Side-chain swaps in a nanobody modelled against a Mycobacterium DUF2795 domain-containing protein

Target sequence: MTDEEEIELERVLSAISYPCDKAELLRRARADSTDDEVLSRLELLPDRVYEGADEALMFADDSERYQSGDPLT

Starting nanobody, numbered sequentially rather than by an antibody scheme: QVQLQESGGGLVQAGGSLRLSCAASAAIMELYNMGWYRQAPGKERAAAAAAFTSGRTVAADSVKGRFTISRDNAKNTVYLQMNSLKPEDTAVYYCAAQRPGSLRWSYWGQGTQVTVSS

Predicted structure:
């Protein structure tokens, strides 16, 4: 994910009204952004109710690690 | 210049409990979301729990109701209380810190091994 895509993901998740389940989060994100990398990342989120943007960001980062295999430290 | 230092890992029987500690600076405790990640053998590192600067805490569904994250601002320490441990919880546990609103976690500890035997 590029720096521009990270900024877009952060913006999209911050614009959502919480609490919000995954299905509604995806609907709002698709209405707000056309960035394929951002939307693909959000599709990998766990199916749960998100209580805030930082929670969604935490699980979105976790999804990137499953895809990219980023090394620790 | 270690920013985060984990301790408290070890060997524990299934059904047991363990408390992990993460020592952080006062600046990090004041300004950052704090979290615990874990990496099981042969798996990607995954979020386990977080304590946000808002005061809210979360846990991954796989540990919800069993793991509790907390902060002690007087000691500049974050804890992970792990109850009802299962062999599946065997992993290296990492403390991490994140600026609010950021996707990335900027600081990582070196990790502490937790092994749960049946």
């Amino acid at each position: 994910m590029t720096d521009e895509e990270e900024i877009e993901l952060e913006r999209v998740l911050s614009a959502i009204s919480y609490p919000c389940d995954k299905a509604e989060l995806l609907r709002r994100a698709r209405a707000d952004s056309t960035d394929d990398e951002v939307l693909s990342r959000l599709e990998l989120l766990p199916d749960r109710v998100y209580e805030g943007a930082d929670e969604a960001l935490m699980f979105a980062d976790d999804s990137e690690r499953y895809q990219s295999g980023d090394p620790l430290t | 210049q270690v920013q985060l230092q984990e301790s408290g890992g070890g060997l524990v029987q299934a059904g047991g409990s363990l408390r992990l500690s993460c020592a952080a600076s006062a600046a990090i405790m004041e300004l950052y979301n704090m979290g615990w990640y874990r990496q099981a053998p042969g798996k990607e590192r995954a979020a386990a729990a977080a304590a946000f600067t808002s005061g809210r805490t979360v846990a991954a569904d796989s540990v919800k109701g069993r793991f509790t994250i907390s902060r002690d601002n007087a000691k500049n320490t974050v804890y992970l209380q792990m109850n009802s441990l299962k062999p599946e919880d065997t992993a290296v546990y990492y403390c991490a810190a994140q600026r609010p609103g950021s996707l990335r976690w900027s600081y990582w500890g070196q990790g502490t091994q937790v092994t749960v035997s049946s």

All structures and outcomes described here were computed, and none was measured in an experiment.

Round 1. With the starting design as the baseline, binder phenylalanine 52 was changed to histidine. This CDR2 residue had packed against target Asp54 and Glu55. By the score, the variant was far inferior. It had no reliable pose, perhaps because the smaller, more polar ring covered that stretch of target helix less well.

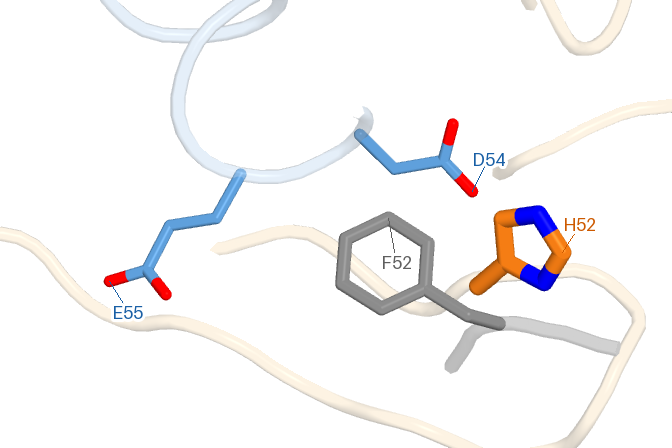
Phenylalanine 52 to histidine beside target Asp54 and Glu55, with the old side chain gray, the new one orange and target residues blue. Dashes in these pictures mark polar contacts in a single prediction; the text counts only contacts that most of the models share.

Round 2. Three CDR3 swaps were combined: proline 100 to alanine, serine 102 to methionine and leucine 103 to proline. Pro100 had grazed target Asp54, and Ser102 target Glu10 and Leu57. Leu103 had packed against target Glu6, Leu9, Glu10, Leu57 and Asp61, with a backbone hydrogen bond to Glu10. The result was far inferior and could not be placed with confidence. Proline at 103 may have disrupted both packing and backbone bonding, although no swap was isolated.

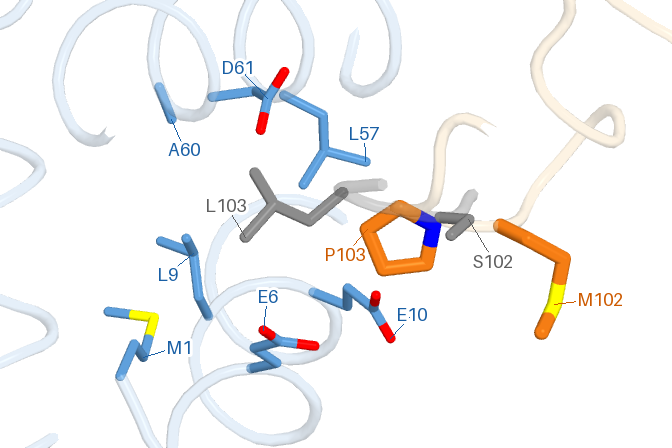
Leucine 103 to proline and serine 102 to methionine, overlaid on the baseline pose near target Glu6, Leu9, Glu10 and Leu57.

Round 3. Binder glycine 101, whose backbone had hydrogen-bonded to target Asp54, was changed to aspartate. The score rated this far inferior. No dependable pose emerged, plausibly because the new carboxylate was repelled by Asp54.

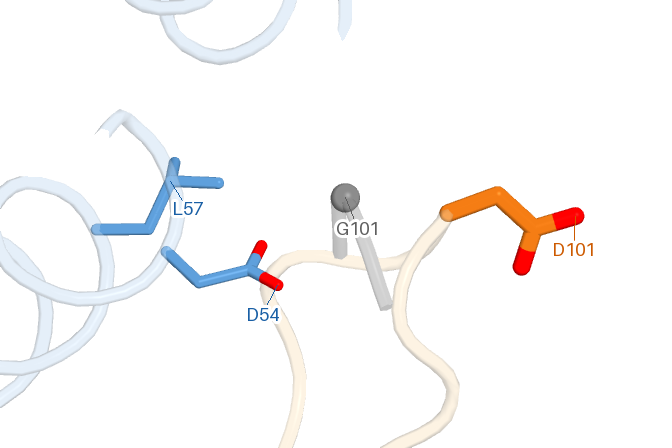
Glycine 101 to aspartate, overlaid on the baseline pose near target Asp54 and Leu57.

Round 4. Glycine 101, the backbone partner of target Asp54, was next changed to proline. This too proved far inferior, and its placement was uncertain. Proline lacks an amide hydrogen and restricts the backbone, either of which could have prevented the bond.

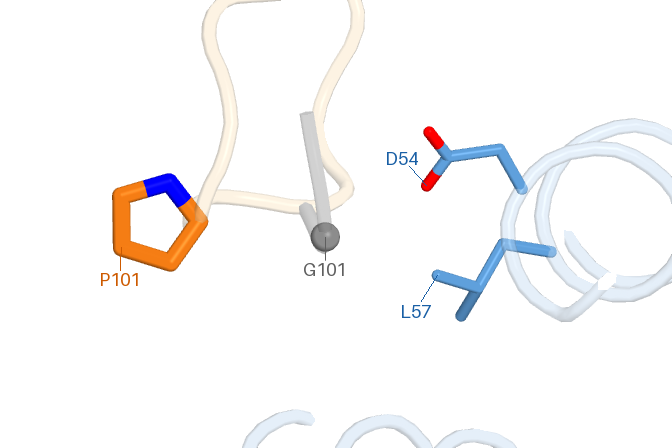
Glycine 101 to proline, overlaid on the baseline pose near target Asp54 and Leu57.

Round 5. In CDR2, valine 58 was changed to leucine. The valine had rested against target Glu55 and Met58. The swap was far inferior by the score. No convincing pose was found, suggesting that the site had little room for a longer side chain.

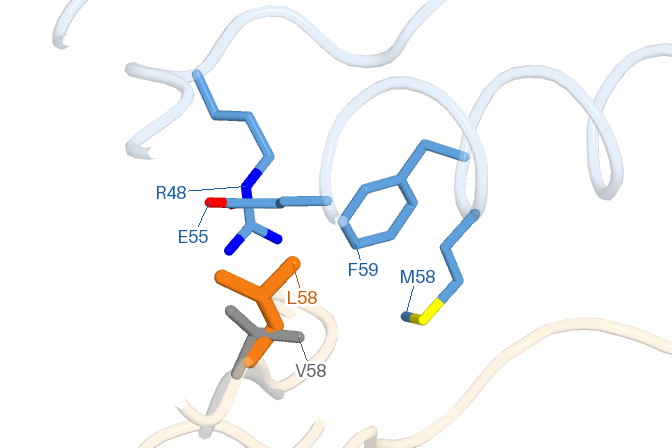
Valine 58 to leucine, overlaid on the baseline pose near target Arg48, Glu55, Met58 and Phe59.

Round 6. Binder proline 100, which had only brushed target Asp54, was changed to serine. An inferior design resulted, again without a trustworthy pose. So slight a contact hardly explained the loss; the rigid proline may instead have held CDR3 in shape.

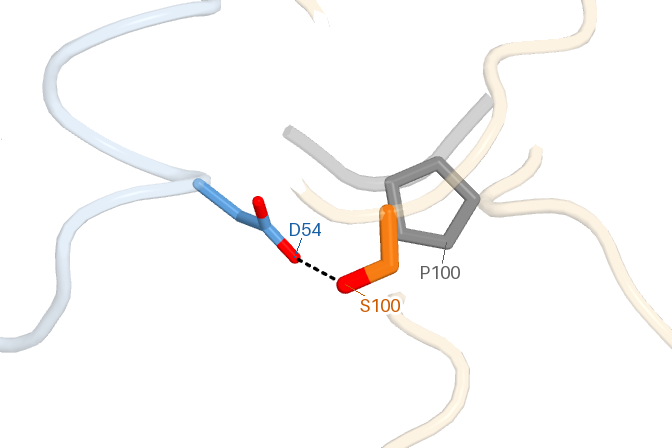
Proline 100 to serine, with target Asp54.

Round 7. The swaps were serine 102 to arginine, leucine 103 to isoleucine and serine 106 to arginine, all in CDR3. Ser102 had grazed target Glu10 and Leu57, Leu103 had packed from target Glu6 and Leu9 across to Leu57 and Asp61, and Ser106 had made no lasting contact. The combination was superior by the score and became the baseline. Arg102 formed a salt bridge with target Glu10. Ile103 kept the backbone bond to Glu10 and packed against target Glu6, Leu57, Ala60 and Asp61, while Arg106 found no steady partner. Added positive charge probably suited this acidic surface, but credit could not be assigned to one swap.

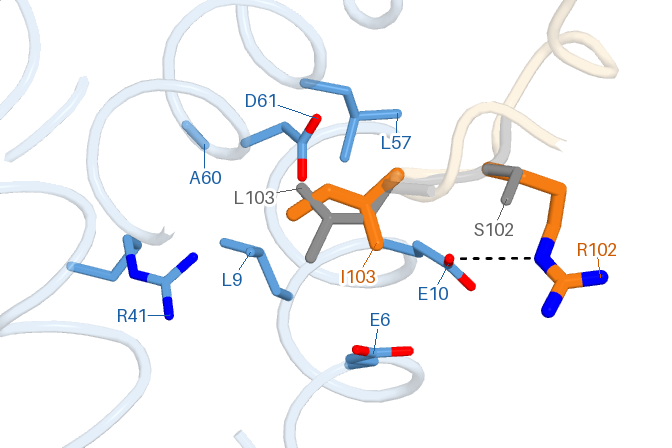
Leucine 103 to isoleucine and serine 102 to arginine, with target Glu6, Glu10, Leu57, Ala60 and Asp61.

Round 8. Binder alanine 50 was changed to valine and proline 100 to arginine. Ala50, in CDR2, had packed against target Met58, and Pro100 had lightly touched target Asp54. The pair scored as far inferior. Both new residues kept those contacts, but the pose moved. Binder Ala47 lost target Met58, and binder Asp61 lost its salt bridge to target Arg48, which now lay near the like-charged binder Arg56. Binder Phe52 and Val58 gained packing on target Met58 and Phe59, respectively. Crowding at 50, a looser CDR3 or both may have been responsible.

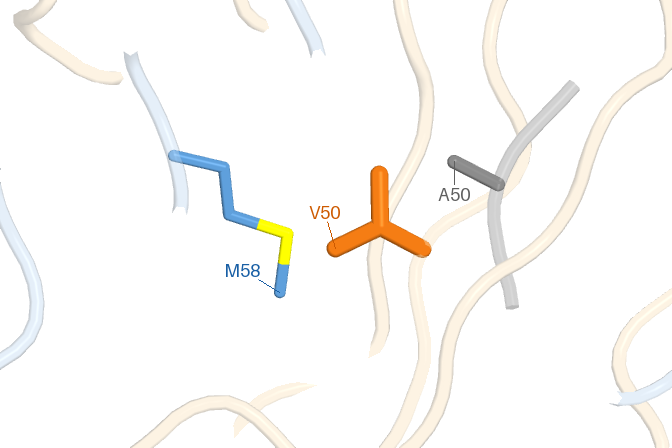
Alanine 50 to valine, with target Met58.

Round 9. Binder arginine 56 was changed to glycine, arginine 102 to serine and isoleucine 103 to leucine. Arg56 had packed on target Glu51 and paired with Glu55, Arg102 had paired with target Glu10, and Ile103 had lain against target Glu6, Leu57, Ala60 and Asp61. The variant was inferior to the baseline. In a shifted pose, Leu103 recovered its original contacts, but Gly56 made no steady contact and Ser102 only faint ones. Losing two salt bridges was the likely cost.

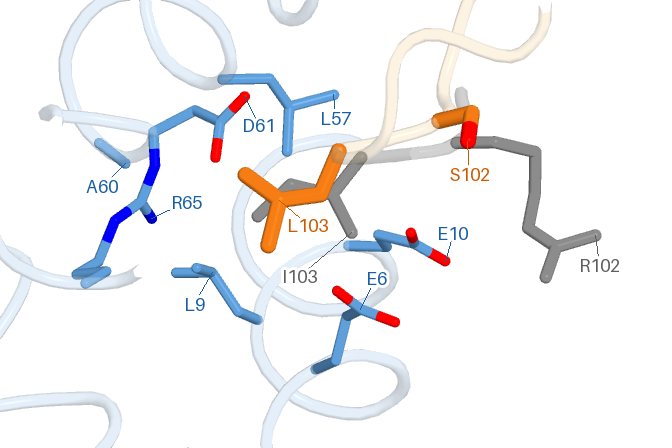
Isoleucine 103 to leucine and arginine 102 to serine, with target Glu6, Leu9, Glu10 and Leu57.

Round 10. Binder arginine 102 was changed to glutamine and arginine 104 to tyrosine. The arginines had formed salt bridges with target Glu10 and Glu6, respectively, and Arg104 had also packed on Glu6. The score marked this design as inferior. Both replacements merely skimmed those glutamates, suggesting that neutral polar groups were poor substitutes for positive charge along this helix.

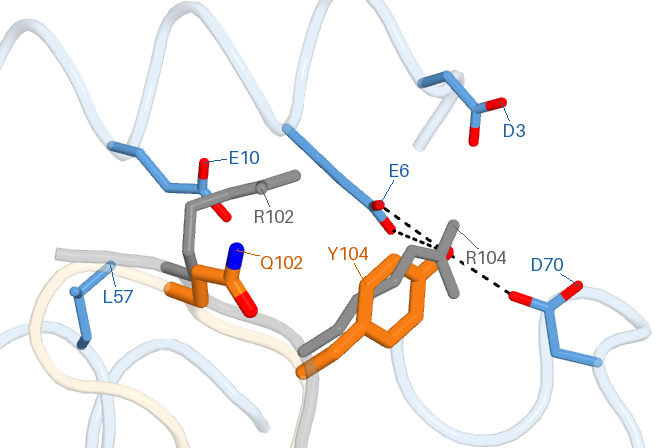
Arginine 104 to tyrosine and arginine 102 to glutamine, with target Asp3, Glu6 and Glu10.

Round 11. Binder arginine 102, the partner of target Glu10, was changed to tyrosine, along with isoleucine 103 to tyrosine. Ile103 had packed on target Glu6, Leu57, Ala60 and Asp61. The outcome was inferior. The pose shifted, and Tyr103 added packing on target Met1, Leu9 and Glu10 and hydrogen bonds to target Arg41 and Asp61, while Tyr102 made only glancing contact. The wider footprint apparently did not offset the lost salt bridge or the displacement.

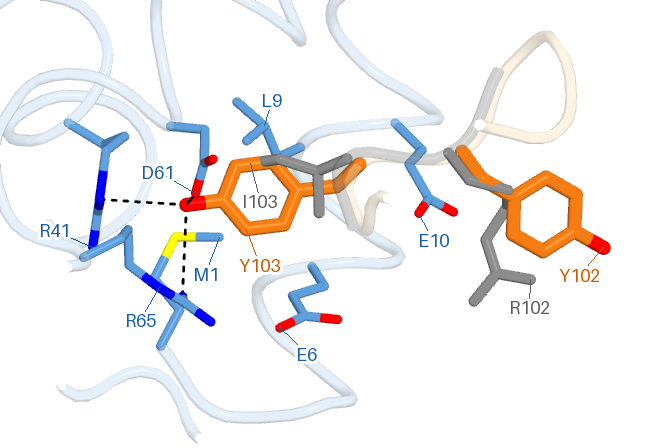
Isoleucine 103 to tyrosine and arginine 102 to tyrosine, with target Met1, Glu10, Arg41 and Asp61.

Round 12. CDR3 received proline 100 to lysine, isoleucine 103 to valine and tryptophan 105 to lysine. Pro100 had grazed target Asp54, Ile103 had packed around target Leu57, and Trp105 had lain against target Met58. By the score this was far inferior, with no credible pose. Reduced hydrophobic packing and loss of the proline may each have contributed, and extra positive charge did not compensate.

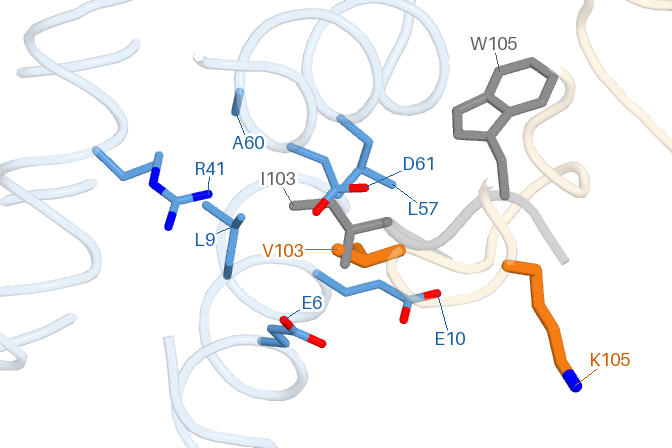
Isoleucine 103 to valine and tryptophan 105 to lysine, with target Glu6, Leu9, Leu57 and Asp61.

Round 13. Binder glycine 101, still bonded through its backbone to target Asp54, was changed to threonine. This swap was inferior. The bond survived in a shifted pose, and binder Trp105 gained a backbone hydrogen bond to target Tyr66, so the contacts did not explain the decline.

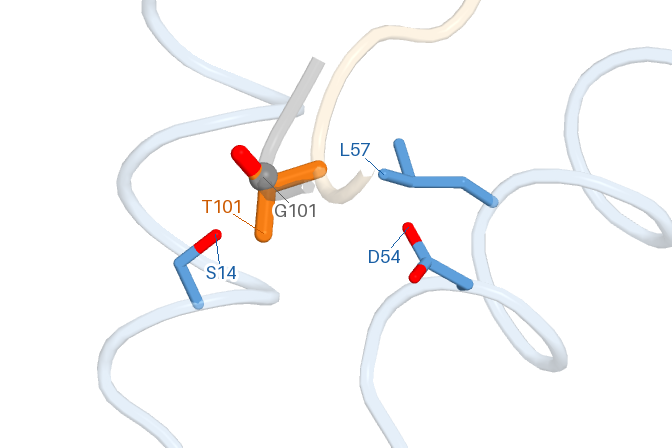
Glycine 101 to threonine, with target Ser14, Asp54 and Leu57.

Round 14. Binder glycine 101 was changed to leucine and isoleucine 103 to leucine. Their backbones had bonded to target Asp54 and Glu10, respectively, and Ile103 had packed on target Glu6, Leu57, Ala60 and Asp61. The score found the pair superior, and it became the baseline. The pose shifted, both bonds persisted, and Leu103 added packing on target Leu9 and Glu10. That fuller fit may have helped, though neither swap was tested alone. Position 101 could evidently accept a sizeable side chain, so bulk alone was an unlikely cause of the earlier losses there.

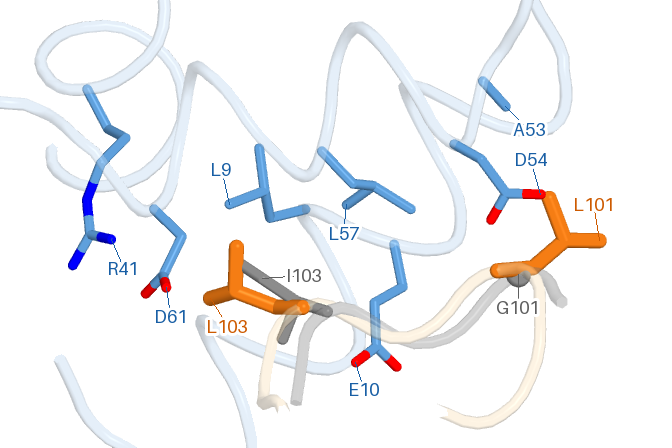
Isoleucine 103 to leucine and glycine 101 to leucine, with target Leu9, Glu10, Asp54 and Leu57.

Round 15. Binder arginine 106, which had no persistent target contact, was changed to glutamine. The two designs were about level by the score, and the baseline kept its arginine. Gln106 also stayed clear of the target, suggesting that charge mattered little here.

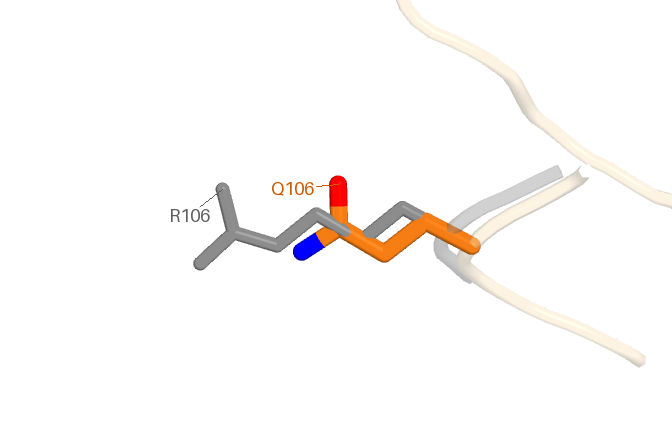
Arginine 106 to glutamine, with no target residue near enough to be drawn.

Round 16. Binder arginine 104 was changed to glycine. It had formed salt bridges with target Asp3 and Glu6 and packed on Glu6. This single swap was far inferior. The pose moved, Gly104 made only a backbone hydrogen bond to target Asp61, and binder Leu103 lost target Ala60. The arginine had probably anchored CDR3 to the acidic start of the target chain.

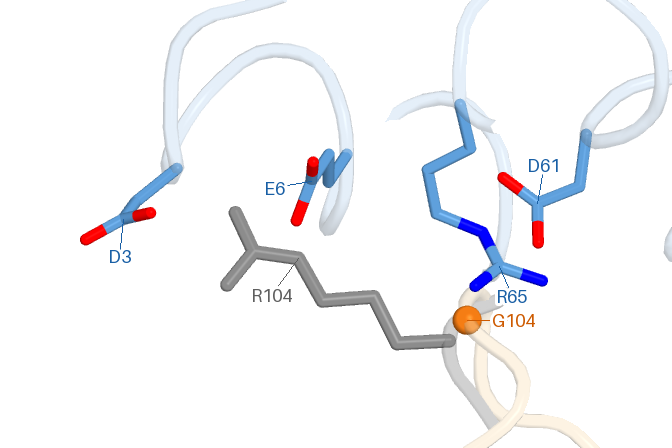
Arginine 104 to glycine, with target Asp3, Glu6, Asp61 and Arg65.

Round 17. Binder alanine 50, which had packed against target Met58, was changed to glycine. The variant was superior by the score and became the baseline. Gly50 scarcely reached the methionine and binder Val58 lost contact with it, but binder Tyr37 and Phe52 now packed against it. Removing the methyl group seemingly let Met58 settle among aromatic rings, consistent with possible crowding by valine in round 8.

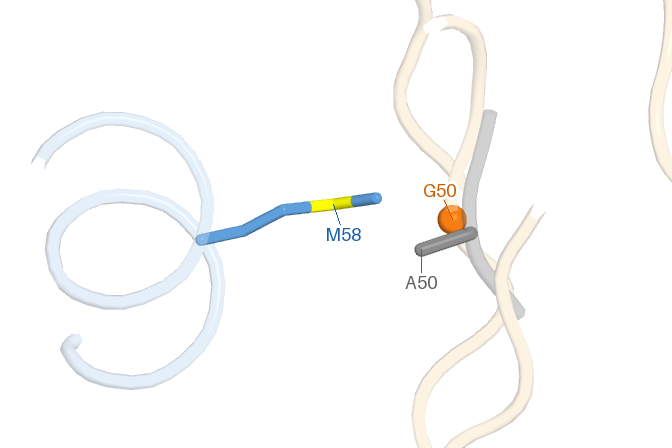
Alanine 50 to glycine, with target Met58.

The round 17 design was the best overall, far superior to the start by the score, and its predicted interface was confident. It carried Gly50, Leu101, Arg102 and Arg106, with position 103 restored to leucine.

Final sequence: QVQLQESGGGLVQAGGSLRLSCAASAAIMELYNMGWYRQAPGKERAAAAGAFTSGRTVAADSVKGRFTISRDNAKNTVYLQMNSLKPEDTAVYYCAAQRPLRLRWRYWGQGTQVTVSS

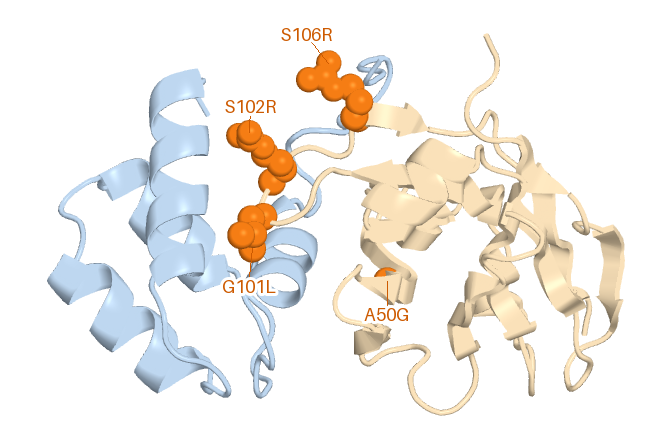
The final complex, with the target pale blue, the binder pale orange and side chains that differ from the start shown as orange spheres.

The predictions favored a binder that met the target's acidic helix with positive charge and surrounded its hydrophobic residues without crowding them. In CDR3, this meant arginines at 102 and 104 facing target Glu10 and Glu6, leucine at 103 against target Leu9, Leu57 and Ala60, and proline at 100. Leucine at 101 kept the backbone bond to target Asp54, which binder Asn33 also engaged. Around target Met58, the models preferred glycine at binder position 50, with Tyr37, Ala47, Phe52 and Trp105 supplying the packing. Binder Val58 and Arg56 covered target Glu55 and Glu51, and binder Asp61 paired with target Arg48.

The predictions disfavored aspartate, proline or threonine at binder position 101, histidine at 52, leucine at 58 and serine at 100. Every design that gave up Arg102 or Arg104 was also inferior, whereas arginine and glutamine served about equally at 106, where no target partner was in reach.